# Reading an antibody interface with a UPF0102 protein

Our target is the UPF0102 protein BWY44_01209, from unclassified Candidatus Omnitrophota.

Target sequence: MKLSLNRSAFRYSLGTRGEIAAAEYLRGKKFKILQKNYRCGIGEIDLIAEKGGRIHFVEIKTRSGHGFGTPEEAVDRKKQAKIVKLAEWYLQTMKLRDTRVSLDVLGVTWQENGEPVFRFIEGAFEKEDDR

The binder is an antibody Fv.

Starting sequences: VH: EVQLQQSGPELVQPGASVKISCKTSGYDFTDSIMHWVKQSHGKSLEWIGGIWPGLRKISYKQSFKDKATLTVDKSSSTAYMELNSLTSEDSAVYYCATANLEYWGQGTLVTVSA VL: DILLTQSPAILSVSPGERVSFSCRASQSVFNNLHWFQQRINGSPRLLIEYVSDLQSGIPSRFSGSGSGTDFTLTINSVESEDIADYYCQQGQQLPFTFGSGTKLEIK

Here is the predicted structure of the unmutated complex.
């Protein structure tokens, strides 16, 4: 008798695969990964990376491709506010307060053939103007 | 292949300065962080500071703020650390390391004669 | 500054034995805890990043676990090439800090 994996176990493994794939995707785009799954008392950020003198705080959205729907959803306003606070905390803690930033979303959709499809939205949301 | 090649060992008098070089190859130096680490004989590793060329930022551990000066020369892909006003407490092996401490130089032994 | 305390200072084991290295942080570093190996006359070598993520080229006998303030590096079957000093390091906040180290000896 063999036990089948339930959806919870699959989703955990899928999420981890999504984060690994996202990091490799960003490295291929010449981003330097600064932190993976950054955590503090306020919450967590999936990836923090740097490119061209700008720090990118990246929310990763992973889904399996059972259909042809659009994988990315807007990060809701509550989550956006939390990410802004986390970014400010990171910048203060790492003494980077005057650095240009971007708040990004990276969608990872796993196709049935096992290949990921990426949709990267730089500057997906913003709390204040970065003039 | 990523390589960090440091300058050779230094034997110096108290009160002198040394400048240690760390030449990088096989790596895109322009946007990566360079860290410097001290290891006194038989002791643990101590982070001195780091330089973030892409961010134009330099950070020092407070105890090294007046001891070490970090610079880079992007045209030669070389990072430098200068240590001033040397004392016997500065005798150690000094490492450069980049990519969040993934790649390390071979170390530079600095000996400050008593 | 975040203090990382490693224990014991020296581990002496026979080949093939399982060994565990302890690292404790003075405040939570969450998952921002990394492990290095340093062989005699060698430079530090990153083994594990973010508690449990094994670096490319590191043997699968190495593993890491823990969270918050208590972390463990494990070698499930020690080999003679594993003779080295082992350090934990936190990247949660500046200044980055390293643990005091644990020396692994083979009997």
């Amino acid at each position: 008798m063999k036990l089948s994996l339930n959806r919870s176990a699959f989703r955990y493994s899928l999420g981890t695969r999504g984060e690994i794939a996202a990091a490799e995707y960003l490295r291929g785009k010449k981003f330097k990964i600064l932190q993976k799954n950054y955590r503090c008392g306020i919450g967590e950020i999936d990836l923090i990376a740097e490119k061209g003198g700008r720090i990118h705080f990246v929310e990763i959205k992973t889904r399996s491709g059972h259909g042809f729907g659009t994988p990315e959803e807007a990060v809701d306003r509550k989550k956006q506010a939390k990410i802004v606070k986390l970014a400010e905390w990171y910048l203060q803690t790492m003494k980077l307060r005057d650095t240009r930033v971007s708040l990004d979303v990276l969608g990872v959709t796993w196709q049935e053939n096992g290949e990921p499809v990426f949709r990267f939205i730089e500057g997906a949301f913003e709390k204040e103007d970065d003039r | 292949e990523v390589q960090l090649q440091q300058s050779g060992p230094e034997l110096v008098q108290p009160g002198a300065s040394v400048k240690i070089s760390c030449k990088t190859s096989g790596y895109d130096f322009t946007d990566s962080i360079m860290h410097w680490v001290k290891q006194s004989h038989g002791k643990s590793l101590e982070w001195i500071g780091g330089i973030w060329p892409g961010l134009r930022k330099i950070s020092y551990k407070q105890s090294f703020k007046d001891k070490a000066t970090l610079t880079v020369d992007k045209s030669s892909s070389t990072a430098y650390m200068e240590l001033n006003s040397l004392t016997s407490e500065d005798s150690a092996v000094y490492y450069c390391a980049t990519a969040n401490l993934e790649y390390w130089g071979q170390g530079t032994l600095v000996t400050v004669s008593a | 500054d975040i203090l990382l305390t490693q224990s014991p200072a020296i581990l002496s084991v026979s080949p093939g034995e399982r060994v565990s290295f302890s690292c404790r942080a003075s405040q939570s570093v969450f998952n921002n805890l990394h492990w290095f190996q340093q062989r005699i006359n060698g430079s530090p070598r990153l083994l594990i990043e973010y508690v449990s993520d094994l670096q490319s080229g590191i043997p699968s006998r190495f593993s890491g676990s823990g969270s918050g303030t208590d972390f463990t590096l494990t070698i499930n079957s020690v080999e003679s090439e594993d003779i080295a000093d082992y350090y934990c390091q936190q990247g949660q906040q500046l200044p980055f800090t390293f643990g005091s180290g644990t020396k692994l000896e083979i009997k």

The site spans the target's strands and loops at K32–G41 and E50–I55, plus a helix end and loop at T93–T99. Numbering is sequential along each chain. Binder residues carry VH or VL, and unlabelled residues are the target's.

Every structure and binding verdict here is a prediction, with no experiment behind it. Each step mutates the reference, the best design so far.

## Around the helix end and neighbouring loops

Problem 1. VH G54P and VH S59G replace CDR-H2 residues that graze E50 and G53, and K95, respectively. VL L94M replaces a CDR-L3 leucine resting on M94 and K95. Do they strengthen binding?

Solution. No, predicted binding gets far weaker, and no reliable pose emerges. Proline and glycine both alter backbone freedom, so CDR-H2 may lose its shape.

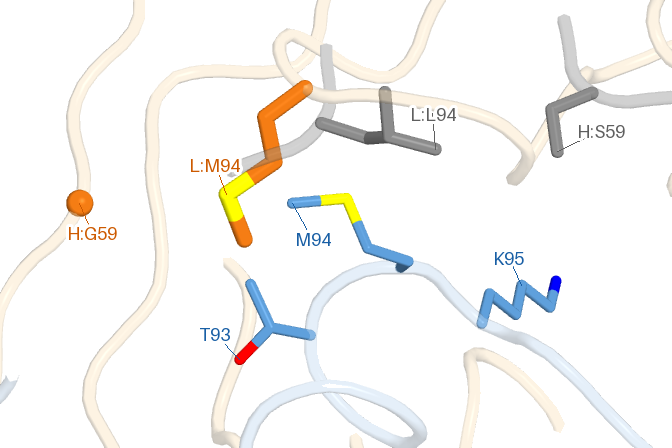
VL L94M and VH S59G near T93, M94 and K95, with old side chains gray, new ones orange and target residues blue. Throughout, dashed lines are the polar contacts of just the one model drawn; the text goes by what most predictions agree on, which may be fewer bonds.

Problem 2. VH L55I changes a leucine touching E50, G53, I55 and L96. VL Y50Q removes a CDR-L2 ring lying on Q35 and K36. VL Q92M replaces a glutamine that touches Y38 and hydrogen-bonds to R39's backbone. Would binding be weaker or stronger?

Solution. Far weaker, by prediction. VH I55 touches only G53 and T99, VL Q50 keeps a backbone bond to K36 without the packing, and VL M92 bonds to Y38 through its own backbone. Reduced packing plausibly contributes.

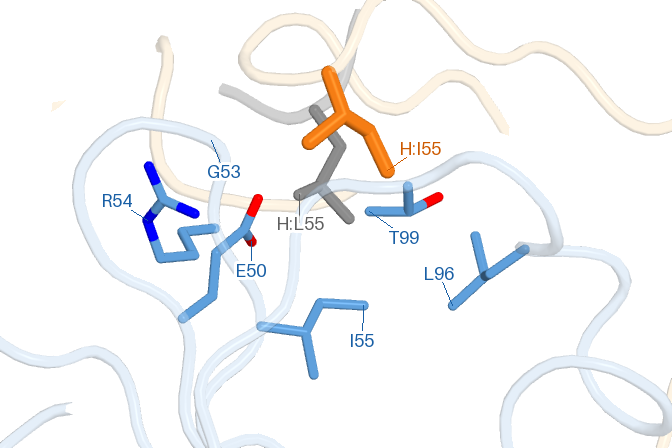
VH L55I among E50, G53, I55, L96 and T99.

Problem 3. VH T30S in CDR-H1 and VH A99T in CDR-H3 alter residues without lasting contacts. VL F30Y adds a hydroxyl to a CDR-L1 ring lying on R39 and C40. Should this variant bind worse?

Solution. No, it is predicted to bind better and becomes the reference. VL Y30 keeps its packing and hydrogen-bonds to G41's backbone, while VH T99 grazes I33 and L34. VH D31 and VH K57 gain bonds to the backbones of G52 and R97, though VL G91 loses one to Q35. The hydroxyl is an attractive explanation, but its effect is not isolated.

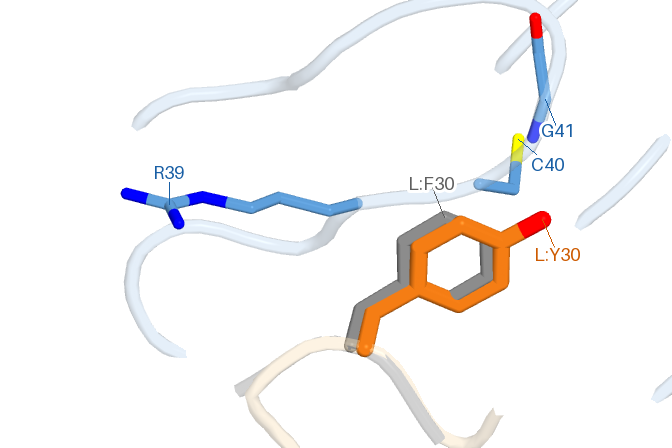
VL F30Y beside R39, C40 and G41.

## CDR-H1 and its partners along the strands

Problem 4. VH Y27D changes a residue grazing K32. VH S32A and VL N32Y replace hydrogen-bond partners of K32 and Q35, respectively. Is binding strengthened?

Solution. No, it is computed to be far weaker, with no dependable pose. Alanine lacks serine's hydroxyl, and tyrosine may be too large for asparagine's place.

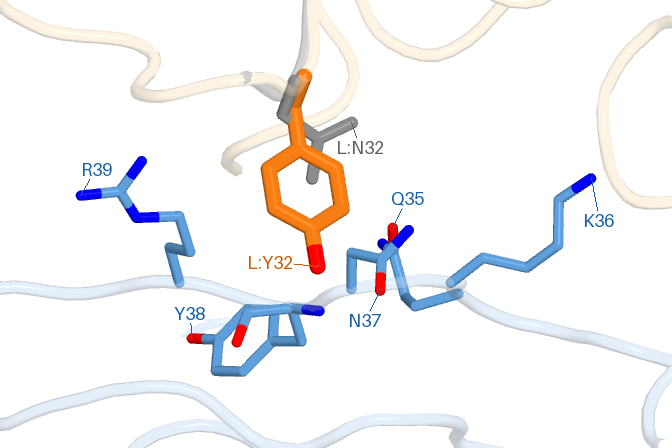
VL N32Y beside target residues Q35 to R39.

Problem 5. VH D31Q neutralizes an aspartate that sits near the like-charged E50, touches K51 and bonds to G52. VH L55I alters the leucine now on E50, G53, I55 and T99. VL Y30D removes the ring on R39 and C40. Weaker or stronger?

Solution. Much weaker in the prediction, which finds no settled pose. Any relief of charge repulsion is probably outweighed by lost packing.

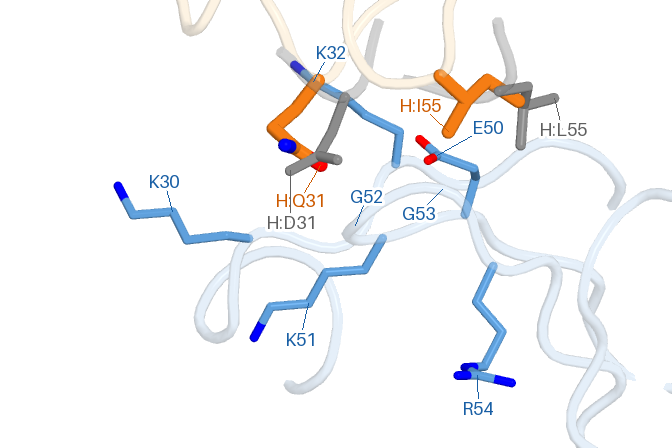
VH D31Q and VH L55I, overlaid on the reference pose, near K32 and E50 to R54.

Problem 6. VH S32H replaces the serine bonded to K32, VH I33L changes a residue grazing L34, and VH L55I alters the leucine on E50, G53, I55 and T99. Should we expect worse binding?

Solution. Yes, predicted binding is worse. VH H32 only brushes K32, VH L33 brushes K32 and L34, and VH I55 loses E50 and I55. Isoleucine branches nearer the backbone than leucine, which may shorten its reach.

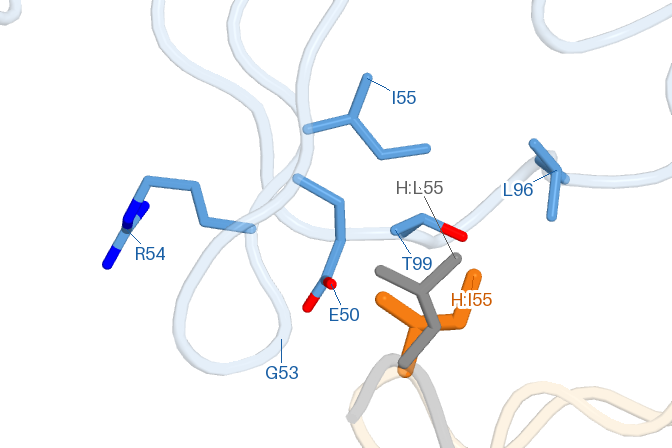
VH L55I facing E50, G53, I55 and T99.

## CDR-L2 and the heavy-chain contacts near E50

Problem 7. VH G54R puts arginine where glycine skims G53. VL Y50A removes the tyrosine that covers Q35 and K36 and bonds to K36's backbone. Does this strengthen binding?

Solution. No, modelled binding falls sharply. VH R54 forms a salt bridge with E50 and touches G52 and G53, but VL A50 has no lasting contact, and several hydrogen bonds rearrange. The bridge apparently cannot repay the missing ring, though arginine may carry its own cost.

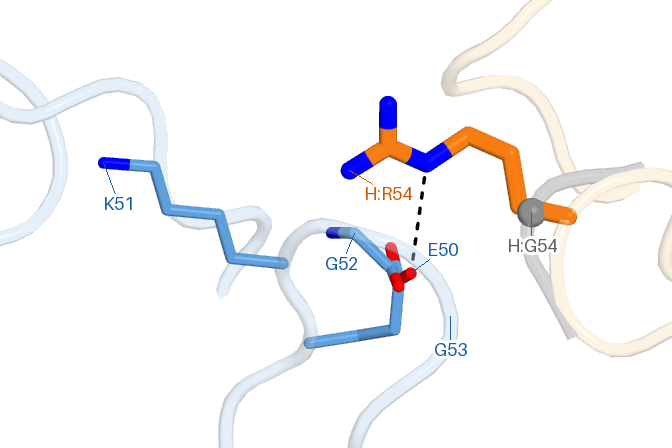
VH G54R beside E50, K51, G52 and G53.

Problem 8. VH D31R reverses the charge near E50, VL Y50D replaces the ring on Q35 and K36, and VL L94I reshapes the contact with M94 and K95. Would this bind more weakly or more strongly?

Solution. Far more weakly, by prediction, and without a trustworthy pose. The new charges look complementary to E50 and K36, but presumably cannot substitute for fit.

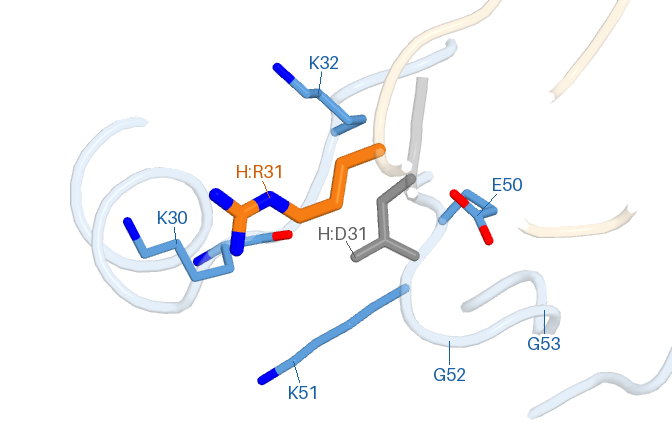
VH D31R, overlaid on the reference pose, near K32 and E50 to G53.

## CDR-L1, CDR-L3 and the heavy-chain loops

Problem 9. VL N31H and VL N32H replace asparagines bonded to N37's backbone and Q35. VL Q93K changes a residue skimming T93 and M94. In deciding what to keep, should we expect a loss?

Solution. Yes, a large predicted loss. Yet both histidines keep those bonds and add packing, VL H31 on N37 and R39, and VL H32 on Y38. VH D31 loses its G52 bond, but the contacts do not explain so large a drop.

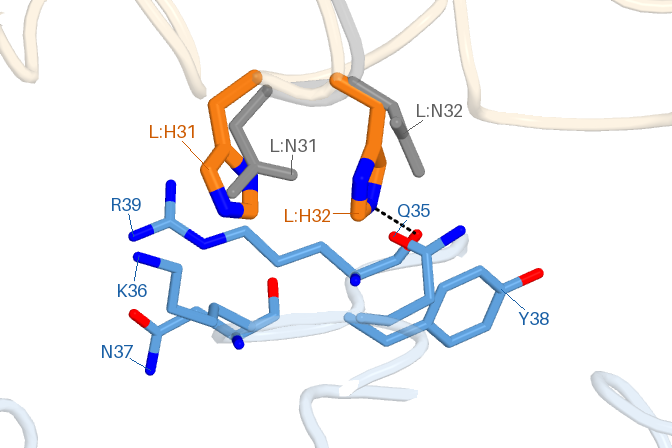
VL N31H and VL N32H along target residues Q35 to R39.

Problem 10. VH L55I changes the leucine on E50, G53, I55 and T99, while VL G91N enlarges a glycine grazing Q35 and M94. Does the pair strengthen binding?

Solution. No, computed binding is far weaker. VL N91 makes a backbone bond to Q35, but VH I55 again holds only G53 and T99. The smaller packing patch may be responsible, or VL position 91 may need glycine.

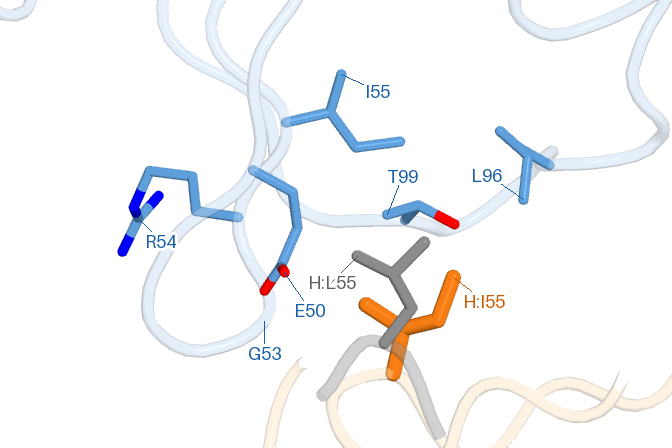
VH L55I near E50, G53, R54, I55 and T99.

Problem 11. The same VH L55I now accompanies VL L94F, which enlarges the residue on M94 and K95, and VL F96G, which removes a ring on M94. Weaker or stronger?

Solution. Far weaker, with no credible pose predicted. Glycine probably leaves a gap beside the hydrophobic M94 that a ring two positions away cannot fill.

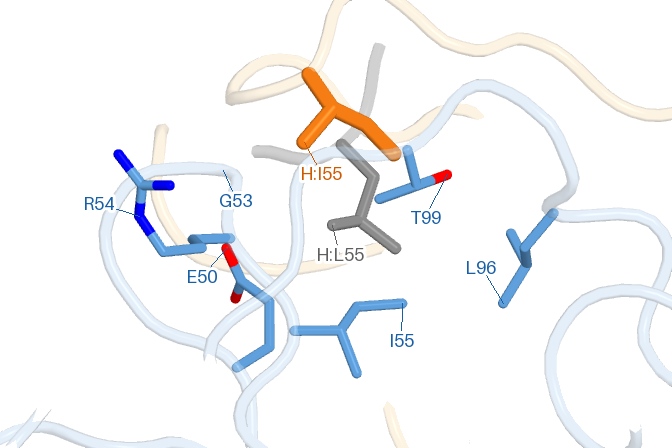
VH L55I with E50, G53, I55, L96 and T99.

Problem 12. VH S32H replaces the serine bonded to K32. VL Y30V removes the tyrosine contacting R39, C40 and G41, and VL N31S shortens the partner of N37. Should binding be worse?

Solution. Yes, it is predicted to be far worse, and the pose is uncertain. The shorter CDR-L1 side chains may no longer reach the target's backbone.

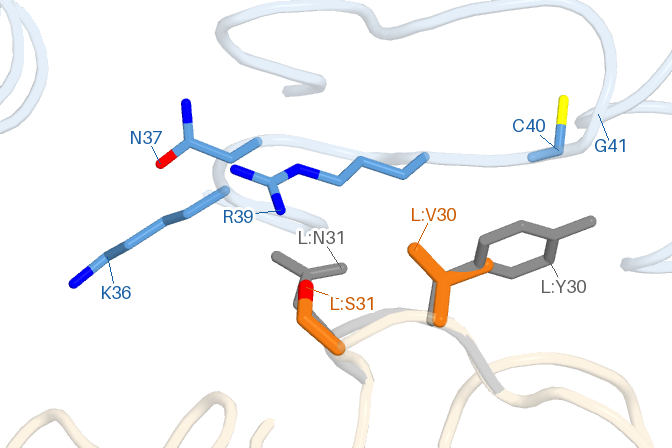
VL Y30V and VL N31S, overlaid on the reference pose, near N37, R39, C40 and G41.

## The margins of the interface

Problem 13. VH I33T makes a residue grazing L34 more polar. VL V29I enlarges one without lasting target contact. Do these modest mutations strengthen binding?

Solution. No, predicted binding drops steeply, leaving no reliable pose. Direct contacts explain little, so perhaps these residues support their loops.

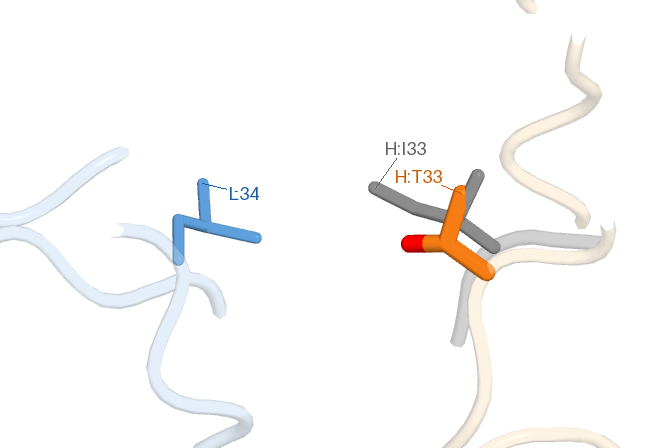
VH I33T, overlaid on the reference pose, beside L34.

Problem 14. VH P53I in CDR-H2 and VL Q55M in CDR-L2 both replace residues with no persistent target contact. Would the variant bind more weakly or more strongly?

Solution. More strongly, by prediction, and it becomes the reference. Neither new residue holds the target, but VH L55 adds packing on R54 and L96, and VH T99 on K32. Removing proline may let CDR-H2 settle closer, although either mutation could be responsible.

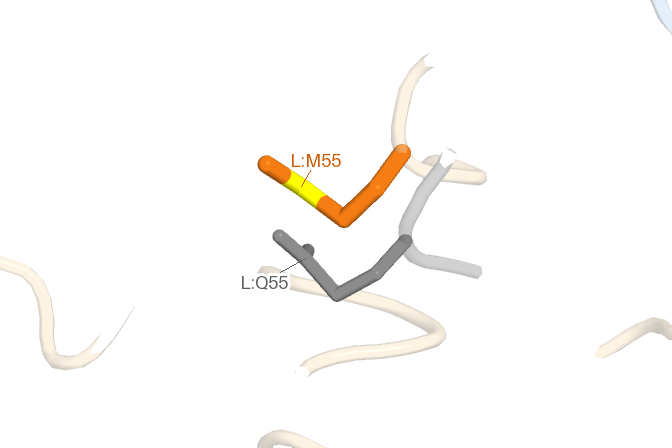
VL Q55M, with no target residue close enough to draw.

## The light chain at Q35, K36 and M94

Problem 15. VH Y27N changes the ring skimming K32, VL Y50L replaces the one on Q35 and K36, and VL L94R puts a charge against M94 and K95. Should this bind worse than the reference?

Solution. Yes, far worse in the prediction, with no settled pose. Leucine cannot supply tyrosine's hydrogen bond, and K95 may repel the arginine.

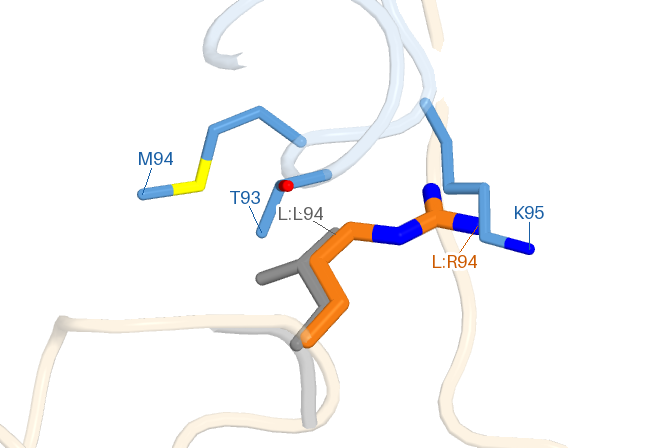
VL L94R near T93, M94 and K95.

Problem 16. VL E49D shortens a framework residue salt-bridged to K36. VL G91I adds bulk where glycine grazes Q35 and M94. Does binding strengthen?

Solution. No, it is modelled as far weaker. The bridge survives and VL I91 still only grazes the target, but VL N32 and VL Q92 lose their bonds to Q35 and R39. Isoleucine may displace these neighbours.

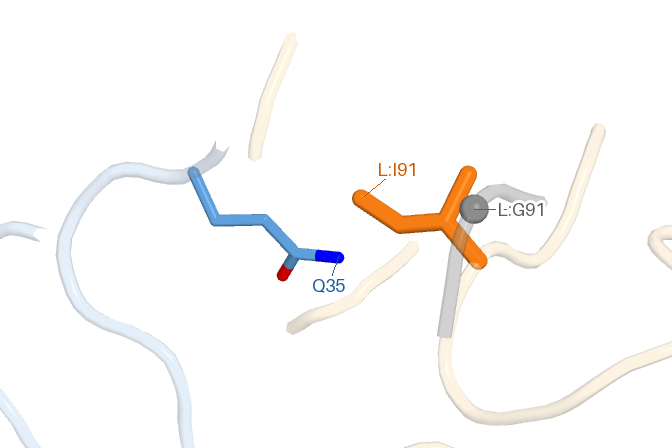
VL G91I beside Q35.

## What this target asks of a binder

The best design comes from step 14 and is predicted to bind far better than the start. It carries VH T30S, VH P53I, VH A99T, VL F30Y and VL Q55M.

Final sequences: VH: EVQLQQSGPELVQPGASVKISCKTSGYDFSDSIMHWVKQSHGKSLEWIGGIWIGLRKISYKQSFKDKATLTVDKSSSTAYMELNSLTSEDSAVYYCATTNLEYWGQGTLVTVSA VL: DILLTQSPAILSVSPGERVSFSCRASQSVYNNLHWFQQRINGSPRLLIEYVSDLMSGIPSRFSGSGSGTDFTLTINSVESEDIADYYCQQGQQLPFTFGSGTKLEIK

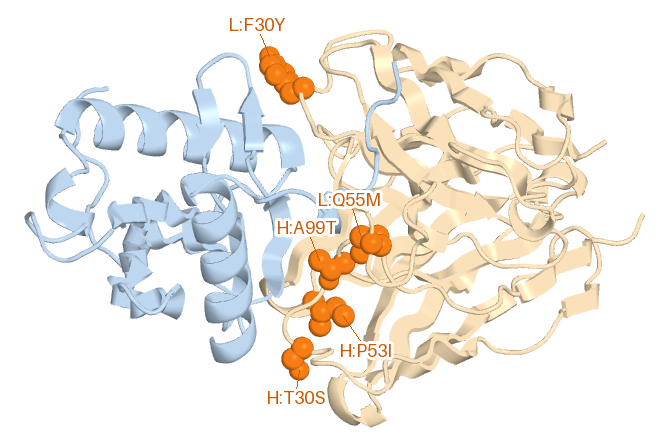
The final complex, with the target pale blue, the binder pale orange and side chains that differ from the start as orange spheres.

The predictions favor side chains that hydrogen-bond to the target's exposed backbone: VH N100 to I33, VL N31 to N37, VL Q92 to R39, VH D31 to G52 and VH K57 to R97. The tyrosines VL Y30 and VL Y50 combine such bonds with broad packing, while VL N32 pairs with Q35 and the acidic VL E49 with K36.

They also favor well-fitted hydrophobic residues: leucine at VH 55, spanning the E50–I55 segment and the L96 loop, and VL L94 and VL F96 against M94.

Because mutations always come in groups here, individual warnings remain inferences. Still, the predictions disfavor variants that remove the contacting rings, put isoleucine at VH 55, replace VL L94, or enlarge VL N32 or VL G91. They favor preserving this packing and backbone bonding over trading either for a new charge pair.